Researcher: The target is a Zn-ribbon domain-containing OB-fold protein: MGWYASVPHPYGCVLSKKVEGVIKMEIIEFDAKWEIPFKHSAGEHATKFFEGLKQKKILGVRCPSCKRVLVPPRAFCERCFVKTDEWVEVKDEGEVLTMTVTYMKFTGLPDPPYAVGIVKLDGADTGMLCFLGGVDLSDWRKVHEIFKPGSRVKAVWKEKPEGKITDILYFKPVR

The starting binder is a nanobody: QVQLQESGGGLVQPGGSLRLSCAASGTTLKDMDVGWYRQAPGKERELVASIYFLGGIEYAESVEGRFTISRDNVKNTLYLQMNSLKPEDTAMYYCRDRDTDSWGQGTQVTVSS

This is the structural model for those sequences.
């Protein structure tokens, strides 16, 4: 859902570049060398991440150059252009960076209203797009106050995780 | 204070059906992750079915296709429709609000061969 939803492309993930480019001034271009090494590396990272979810663990990777812990894990650090292979477990709680409440129905998403936000997990240096919940969503002003930037949130897990992104159901407020 | 009251248990023959109810007060079920759990004699309590805040549903493999969880947000009541019952479904059935970790007193389901 979302953060691995970039369309696989022989030359890399264009959608991921666009999301990162909104936040950064650097030009992130995937230079087409050979897609096999890139594609293979991305598959290994996704597999290990999902195996972690099956155990209710959220894994990231540390860039050996800039030391940022990237969640979700990525085969390469887009900032430093180096391979990442140092796995780090991060917490399943963190803070809201930004959020919105949606009142429109979109195919494949929950019935509105629903809330989504970017959550920076404790131990991570990147944000992750997540559903927010565990509160009444009918009054958007109250929802925005509950999940205002800096608000503490914690993952709500599926009872028996299956190794899928849907194993994290949403993030709820921590009091 | 969250209060959960199960009802609808009983004795039924194999292949039969029962519908369990869990009436809730002190909470609003539509805003919570809620579910049914069961405990057979000498065994640990296990998940039967959950319905989640955003509408997702999870079933134990042993009951999938035979049991259906639902909730009525107007009545603030959680249901479990149990069809094609088997002797191994014999257990005390509990409803649970995961947010407050509140449990009901349970209702006995007995499937006699």
């Amino acid at each position: 859902m979302g953060w691995y939803a970039s369309v696989p492309h022989p030359y890399g993930c264009v959608l991921s570049k666009k999301v990162e480019g909104v936040i950064k001034m650097e030009i992130i271009e995937f230079d087409a060398k050979w897609e096999i090494p890139f594609k293979h590396s991305a598959g290994e990272h996704a597999t290990k991440f999902f195996e972690g979810l099956k155990q209710k663990k959220i894994l990231g990777v540390r860039c050996p150059s800039c030391k940022r812990v990237l969640v979700p894990p990525r085969a390469f650090c887009e900032r430093c252009f180096v391979k990442t292979d140092e796995w780090v477990e991060v917490k399943d709680e963190g803070e809201v960076l930004t959020m919105t409440v949606t009142y429109m129905k979109f195919t494949g998403l929950p019935d509105p209203p629903y809330a989504v936000g970017i959550v920076k997990l404790d131990g991570a240096d990147t944000g992750m797009l997540c559903f927010l919940g565990g509160v009444d969503l009918s009054d958007w002003r109250k929802v925005h106050e509950i999940f205002k930037p800096g608000s503490r949130v914690k993952a709500v897990w599926k009872e028996k995780p299956e190794g899928k992104i849907t194993d994290i159901l949403y993030f709820k407020p921590v009091r | 204070q969250v209060q959960l009251q199960e009802s609808g248990g009983g004795l039924v023959q194999p292949g039969g059906s029962l519908r369990l109810s869990c009436a809730a007060s002190g909470t609003t079920l539509k805003d919570m992750d809620v579910g049914w759990y069961r405990q057979a004699p000498g065994k640990e309590r296990e998940l039967v079915a959950s319905i989640y805040f955003l509408g997702g549903i999870e079933y134990a493999e042993s009951v999938e296709g035979r049991f259906t969880i639902s909730r009525d947000n107007v009545k603030n009541t959680l249901y479990l429709q149990m069809n094609s019952l088997k002797p191994e479904d014999t257990a005390m059935y509990y409803c649970r609000d995961r947010d407050t970790d509140s449990w009901g007193q349970g209702t006995q389901v007995t499937v006699s061969s």

How does it sit?

Modeller: Every structure and effect described here is a computed prediction, not a measurement. With each chain numbered sequentially, binder Y37, L47, Y52, E58, R96 and R98 gather around target loop residue E159. Binder D33, F53 and L54 meet Y170 on a target strand. Binder D99 pairs with target K172, while binder D31 lies near a like charge, target D136.

Researcher: What happens with Y to M at position 52, in CDR2, and R to T at position 98, in CDR3?

Modeller: The variant greatly underperforms the start in silico, with no reliable pose. Y52 bonded to the backbone of target E159 and R98 paired with its charge. Either loss could matter.

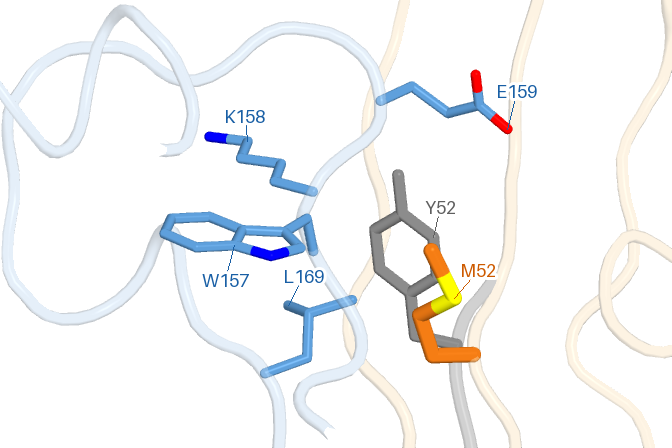
Y to M at position 52, overlaid on the earlier pose near target K158, E159 and L169, with the old side chain gray, the new orange and the target blue. In every panel, a dashed line is a polar contact in that particular model; only those that persist from model to model count as bonds in the text.

Researcher: And R to Y at position 96, in CDR3?

Modeller: Binding is far less likely, by the model. Tyrosine cannot keep the salt bridge to target E159, and its ring may fit poorly, but no dependable pose shows which matters.

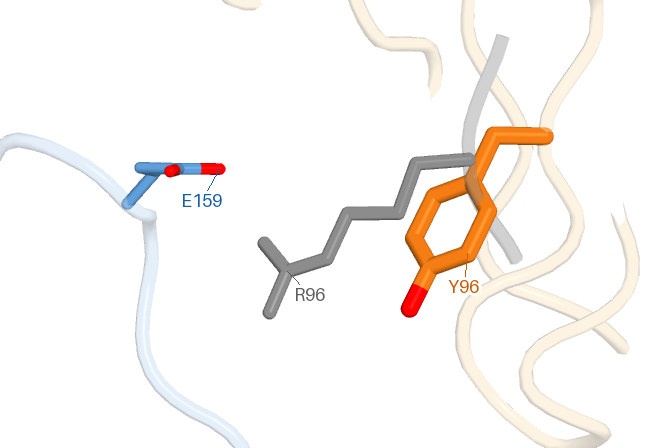
R to Y at position 96, beside target E159.

Researcher: What about F to Y at position 53, in CDR2?

Modeller: The modelled interface holds about level, so the start remains the current lead. The ring still rests on target Y170 and gains a hydrogen bond to the target's L132 backbone. Binder D33 and Y52 lose hydrogen bonds, perhaps offsetting that gain.

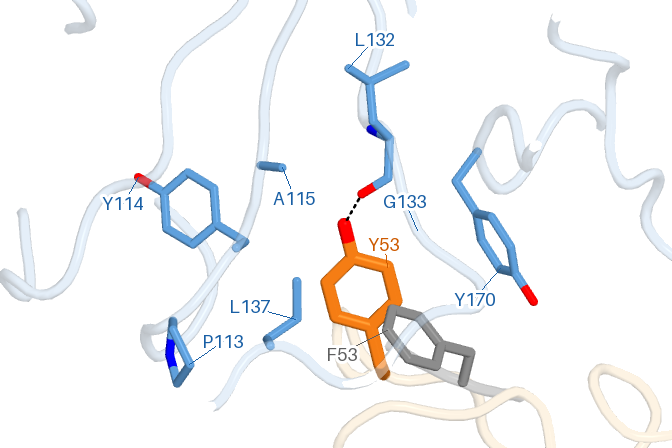
F to Y at position 53, among target Y114, L132, L137 and Y170.

Researcher: S to T at position 50, in CDR2, with D to M at position 99, in CDR3?

Modeller: The modelled interface deteriorates sharply, leaving the placement uncertain. S50 only grazed target E159, whereas D99 formed a salt bridge with target K172. Losing that charge is a plausible cause, though not isolated.

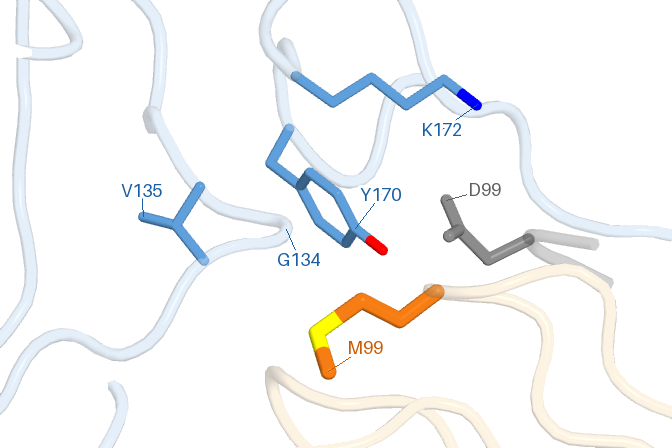
D to M at position 99, near target Y170 and K172.

Researcher: In CDR1, K to G at position 30 and D to R at position 31?

Modeller: This pair underperforms in silico. Both original residues lay near target D136. Arginine might seem to suit that acid, but no trustworthy pose emerges, and glycine may loosen the loop.

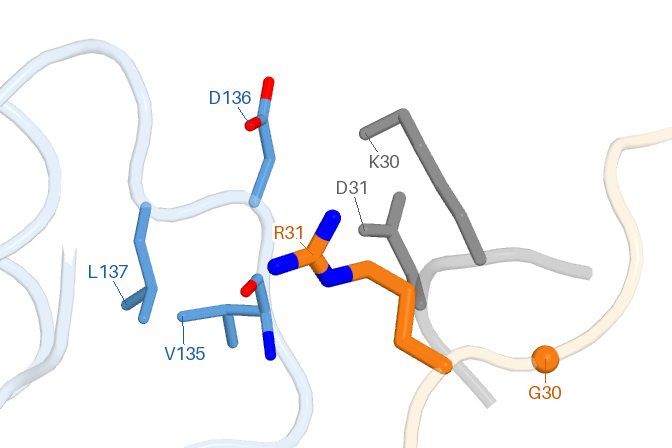
K to G at position 30 and D to R at position 31, overlaid on the earlier pose near target D136.

Researcher: What about D to L at position 31?

Modeller: It outperforms the start in silico and becomes the current lead. Leucine lies against target D136, probably replacing charge repulsion with useful packing.

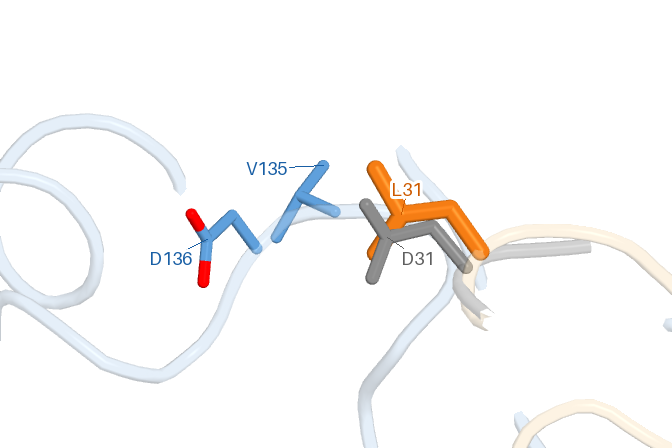
D to L at position 31, beside target V135 and D136.

Researcher: From there, L to H at position 31 and E to D at position 58, in CDR2?

Modeller: By the model, this variant is much less likely to bind, and its pose is unresolved. It gives up the leucine, and the shorter aspartate may miss the backbone of target E159 and K160, where E58 made hydrogen bonds.

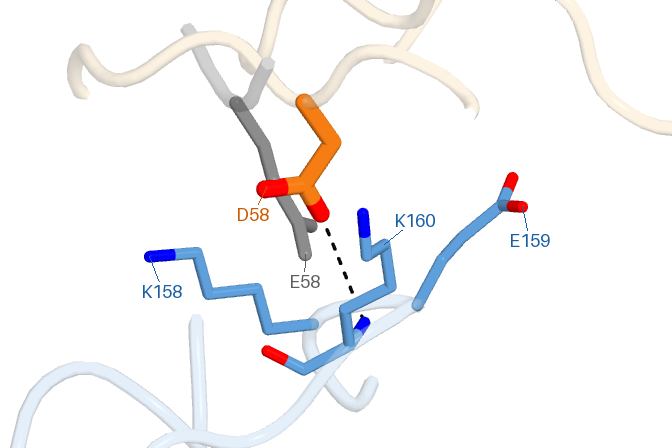
E to D at position 58, near target K158, E159 and K160.

Researcher: L to I at position 29, in CDR1, with R to Y at position 98?

Modeller: It roughly matches the current lead in silico and is not kept. Position 29 has no stable target contact either way. Y98 leans on target E159 without arginine's salt bridge, while binder E58 gains one with target K158, possibly compensating.

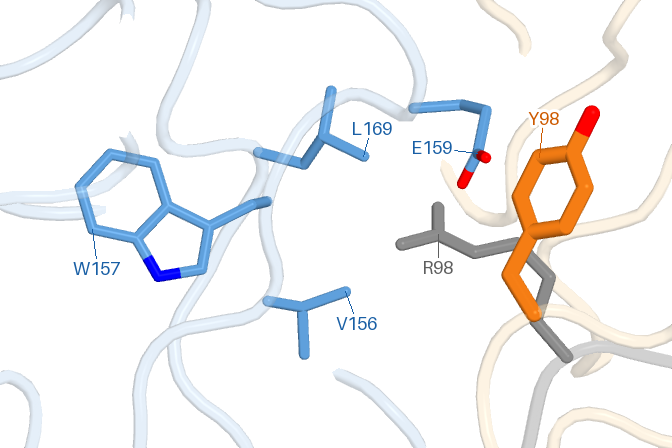
R to Y at position 98, near target W157 and E159.

Researcher: F to Y at position 53 with G to D at position 56, both in CDR2?

Modeller: The modelled interface improves, and both mutations join the current lead. Y53 bonds to the target's V135 backbone, and D56 reaches target L169, which glycine did not, although binder R96 and R98 lose their salt bridges. Y53 alone was neutral earlier, so D56 or the combination may be responsible.

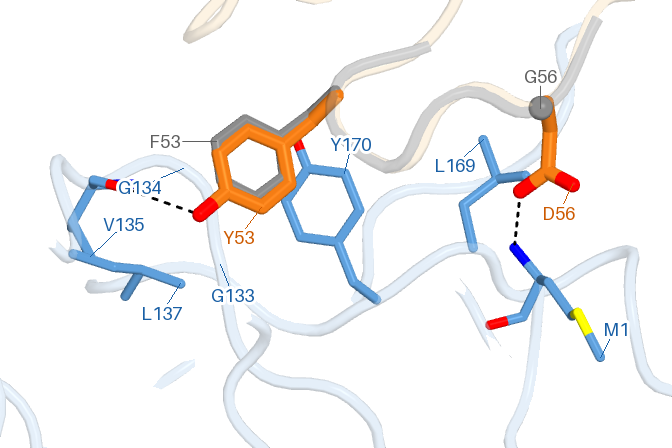
F to Y at position 53 and G to D at position 56, near target V135, L169 and Y170.

Researcher: L to Q at position 54, in CDR2, and D to E at position 99?

Modeller: The variant heavily underperforms in silico. Glutamine bonds to the target's L169 backbone but gives up leucine's packing against target P110, F131 and Y170. E99 pairs with target K172 and R175, so the added polar contacts seemingly cannot replace the hydrophobic ones.

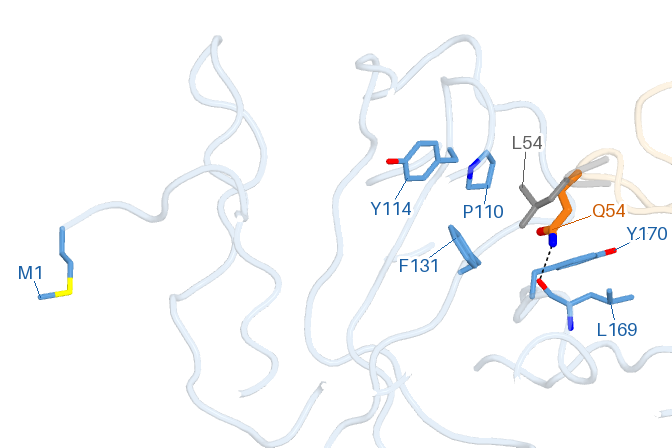
L to Q at position 54, among target P110, F131, L169 and Y170.

Researcher: Y to F at both positions 52 and 53?

Modeller: Predicted binding becomes far less likely, with no settled pose. Both rings lose their hydroxyls, which presumably supplied the hydrogen bonds to the backbone of target E159 and V135.

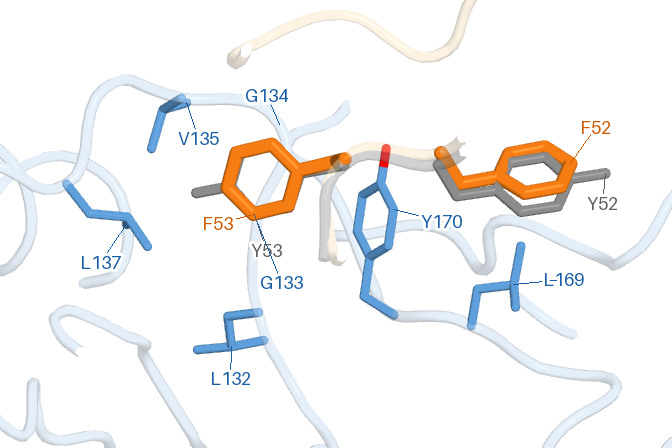
Y to F at positions 52 and 53, near target V135, L169 and Y170.

Researcher: Y to F at position 52 with R to P at position 98?

Modeller: The modelled interface deteriorates greatly. The hydrogen bonds from these positions to the backbone of target E159 and W157 vanish. The binder shifts, bringing CDR1 against target D111 and P113, while its framework Y37 leaves target E159.

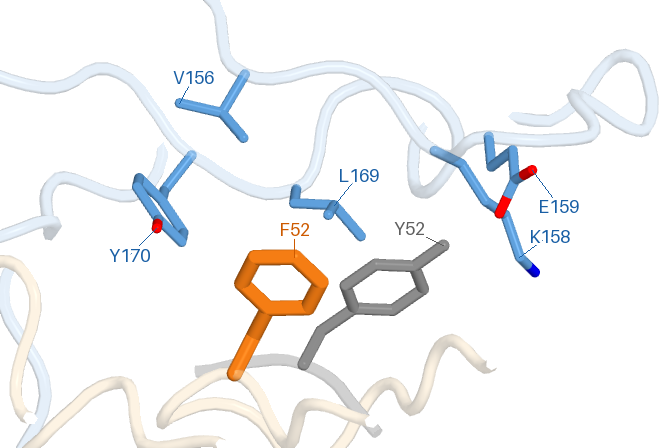
Y to F at position 52, near target E159, L169 and Y170.

Researcher: Y to A at position 53?

Modeller: In silico, it falls far below the current lead. Alanine still touches target Y170 but loses target G133, G134 and the V135 hydrogen bond. A large ring seems needed to cover this glycine stretch.

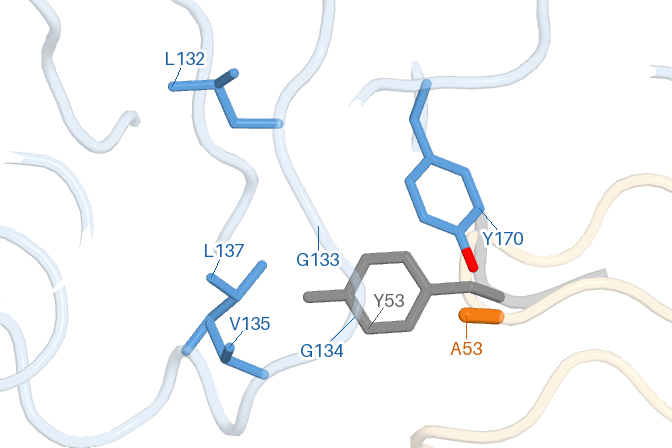
Y to A at position 53, near target G133, G134, V135 and Y170.

Researcher: L to N at position 31 and D to P at position 33, in CDR1?

Modeller: The model finds binding much less likely and cannot place the binder firmly. Asparagine replaces the nonpolar contact with target D136, and proline cannot reproduce D33's hydrogen bond to target Y170. Their effects cannot be separated.

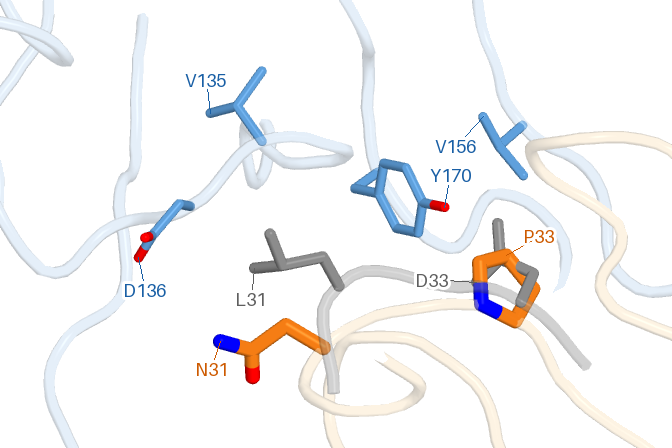
L to N at position 31 and D to P at position 33, near target D136 and Y170.

Researcher: And L to S at position 31?

Modeller: It underperforms by a wide margin in silico. Serine merely brushes the target loop around D136, and binder Y52 and Y53 lose their previous backbone bonds. This suggests leucine contributes nonpolar bulk beyond removing a charge.

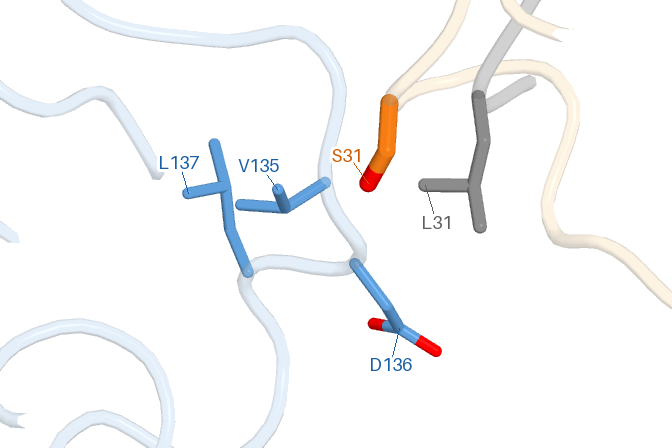
L to S at position 31, beside target V135, D136 and L137.

Researcher: What does Y to F at position 52 do alone?

Modeller: The modelled interface deteriorates severely. The ring stays on target L169, but the bond to the target's E159 backbone disappears, and binder Y53 switches its bond from target V135 to L132. The hydroxyl appears important, though an earlier variant lost that E159 bond harmlessly, so the contacts explain this only partly.

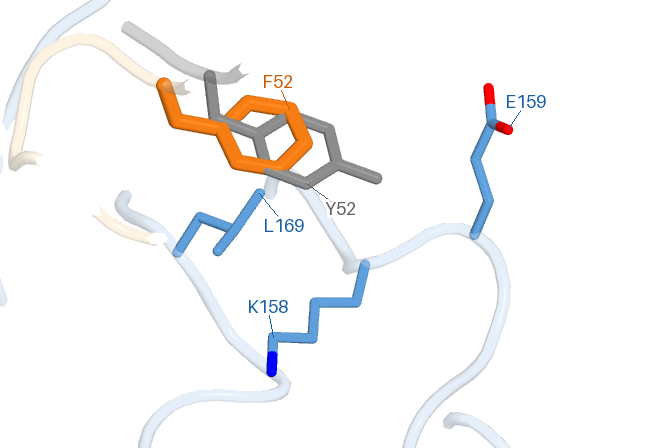
Y to F at position 52, beside target K158, E159 and L169.

Researcher: T to S at position 28, in CDR1, with R to K at position 98?

Modeller: This variant outperforms the current lead in silico and replaces it. R98 bonded to the target's W157 backbone, whereas K98 forms a salt bridge with target E159. Position 28 makes no lasting contact, so lysine is the likelier contributor, though neither mutation is isolated.

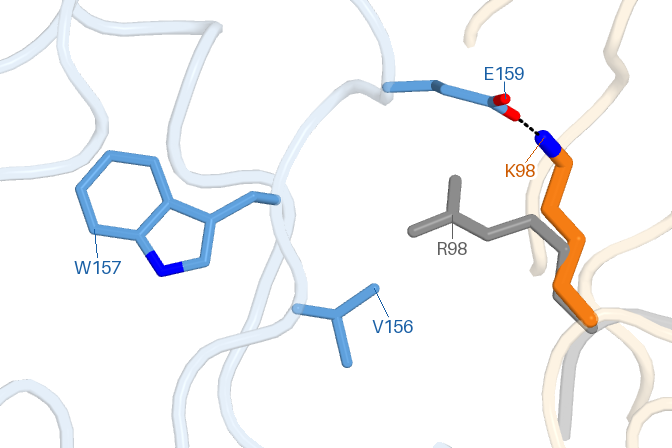
R to K at position 98, near target W157 and E159.

Researcher: Which design comes out best overall?

Modeller: That one, with this sequence: QVQLQESGGGLVQPGGSLRLSCAASGTSLKLMDVGWYRQAPGKERELVASIYYLGDIEYAESVEGRFTISRDNVKNTLYLQMNSLKPEDTAMYYCRDKDTDSWGQGTQVTVSS

It carries S28, L31, Y53, D56 and K98, far outperforms the start in silico, and has a confidently predicted interface.

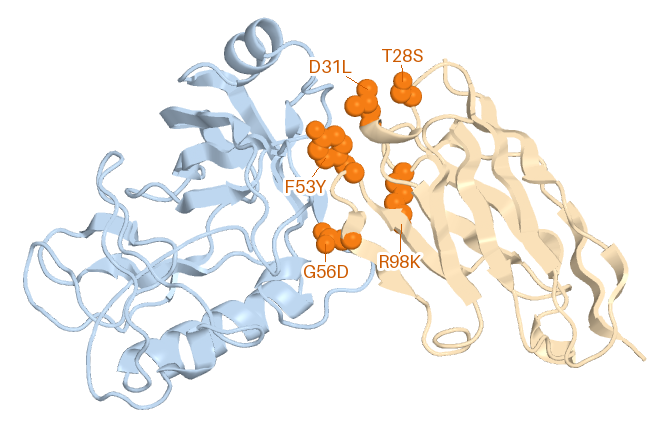
The final complex, with the target pale blue, the binder pale orange and side chains that differ from the start as orange spheres.

Researcher: So what does this target want from a binder?

Modeller: The predictions favor tyrosines at binder positions 52 and 53, combining ring packing with hydrogen bonds to the target backbone. They favor leucine at 31 against target V135 and D136, and keep L54 on the hydrophobic patch of target P110, F131 and Y170. Nearby, binder D33 bonds to target Y170 and binder D56 rests on target L169. Binder Y37, L47, E58 and a positive K98 surround target E159, while an acidic residue at 99 meets target K172.

They disfavor aspartate or serine at 31, phenylalanine at 52, alanine at 53 and tyrosine at 96. Less certainly, since the mutations come in pairs, they argue against proline at 33, a polar residue at 54, a shorter acid at 58 and an uncharged residue at 99.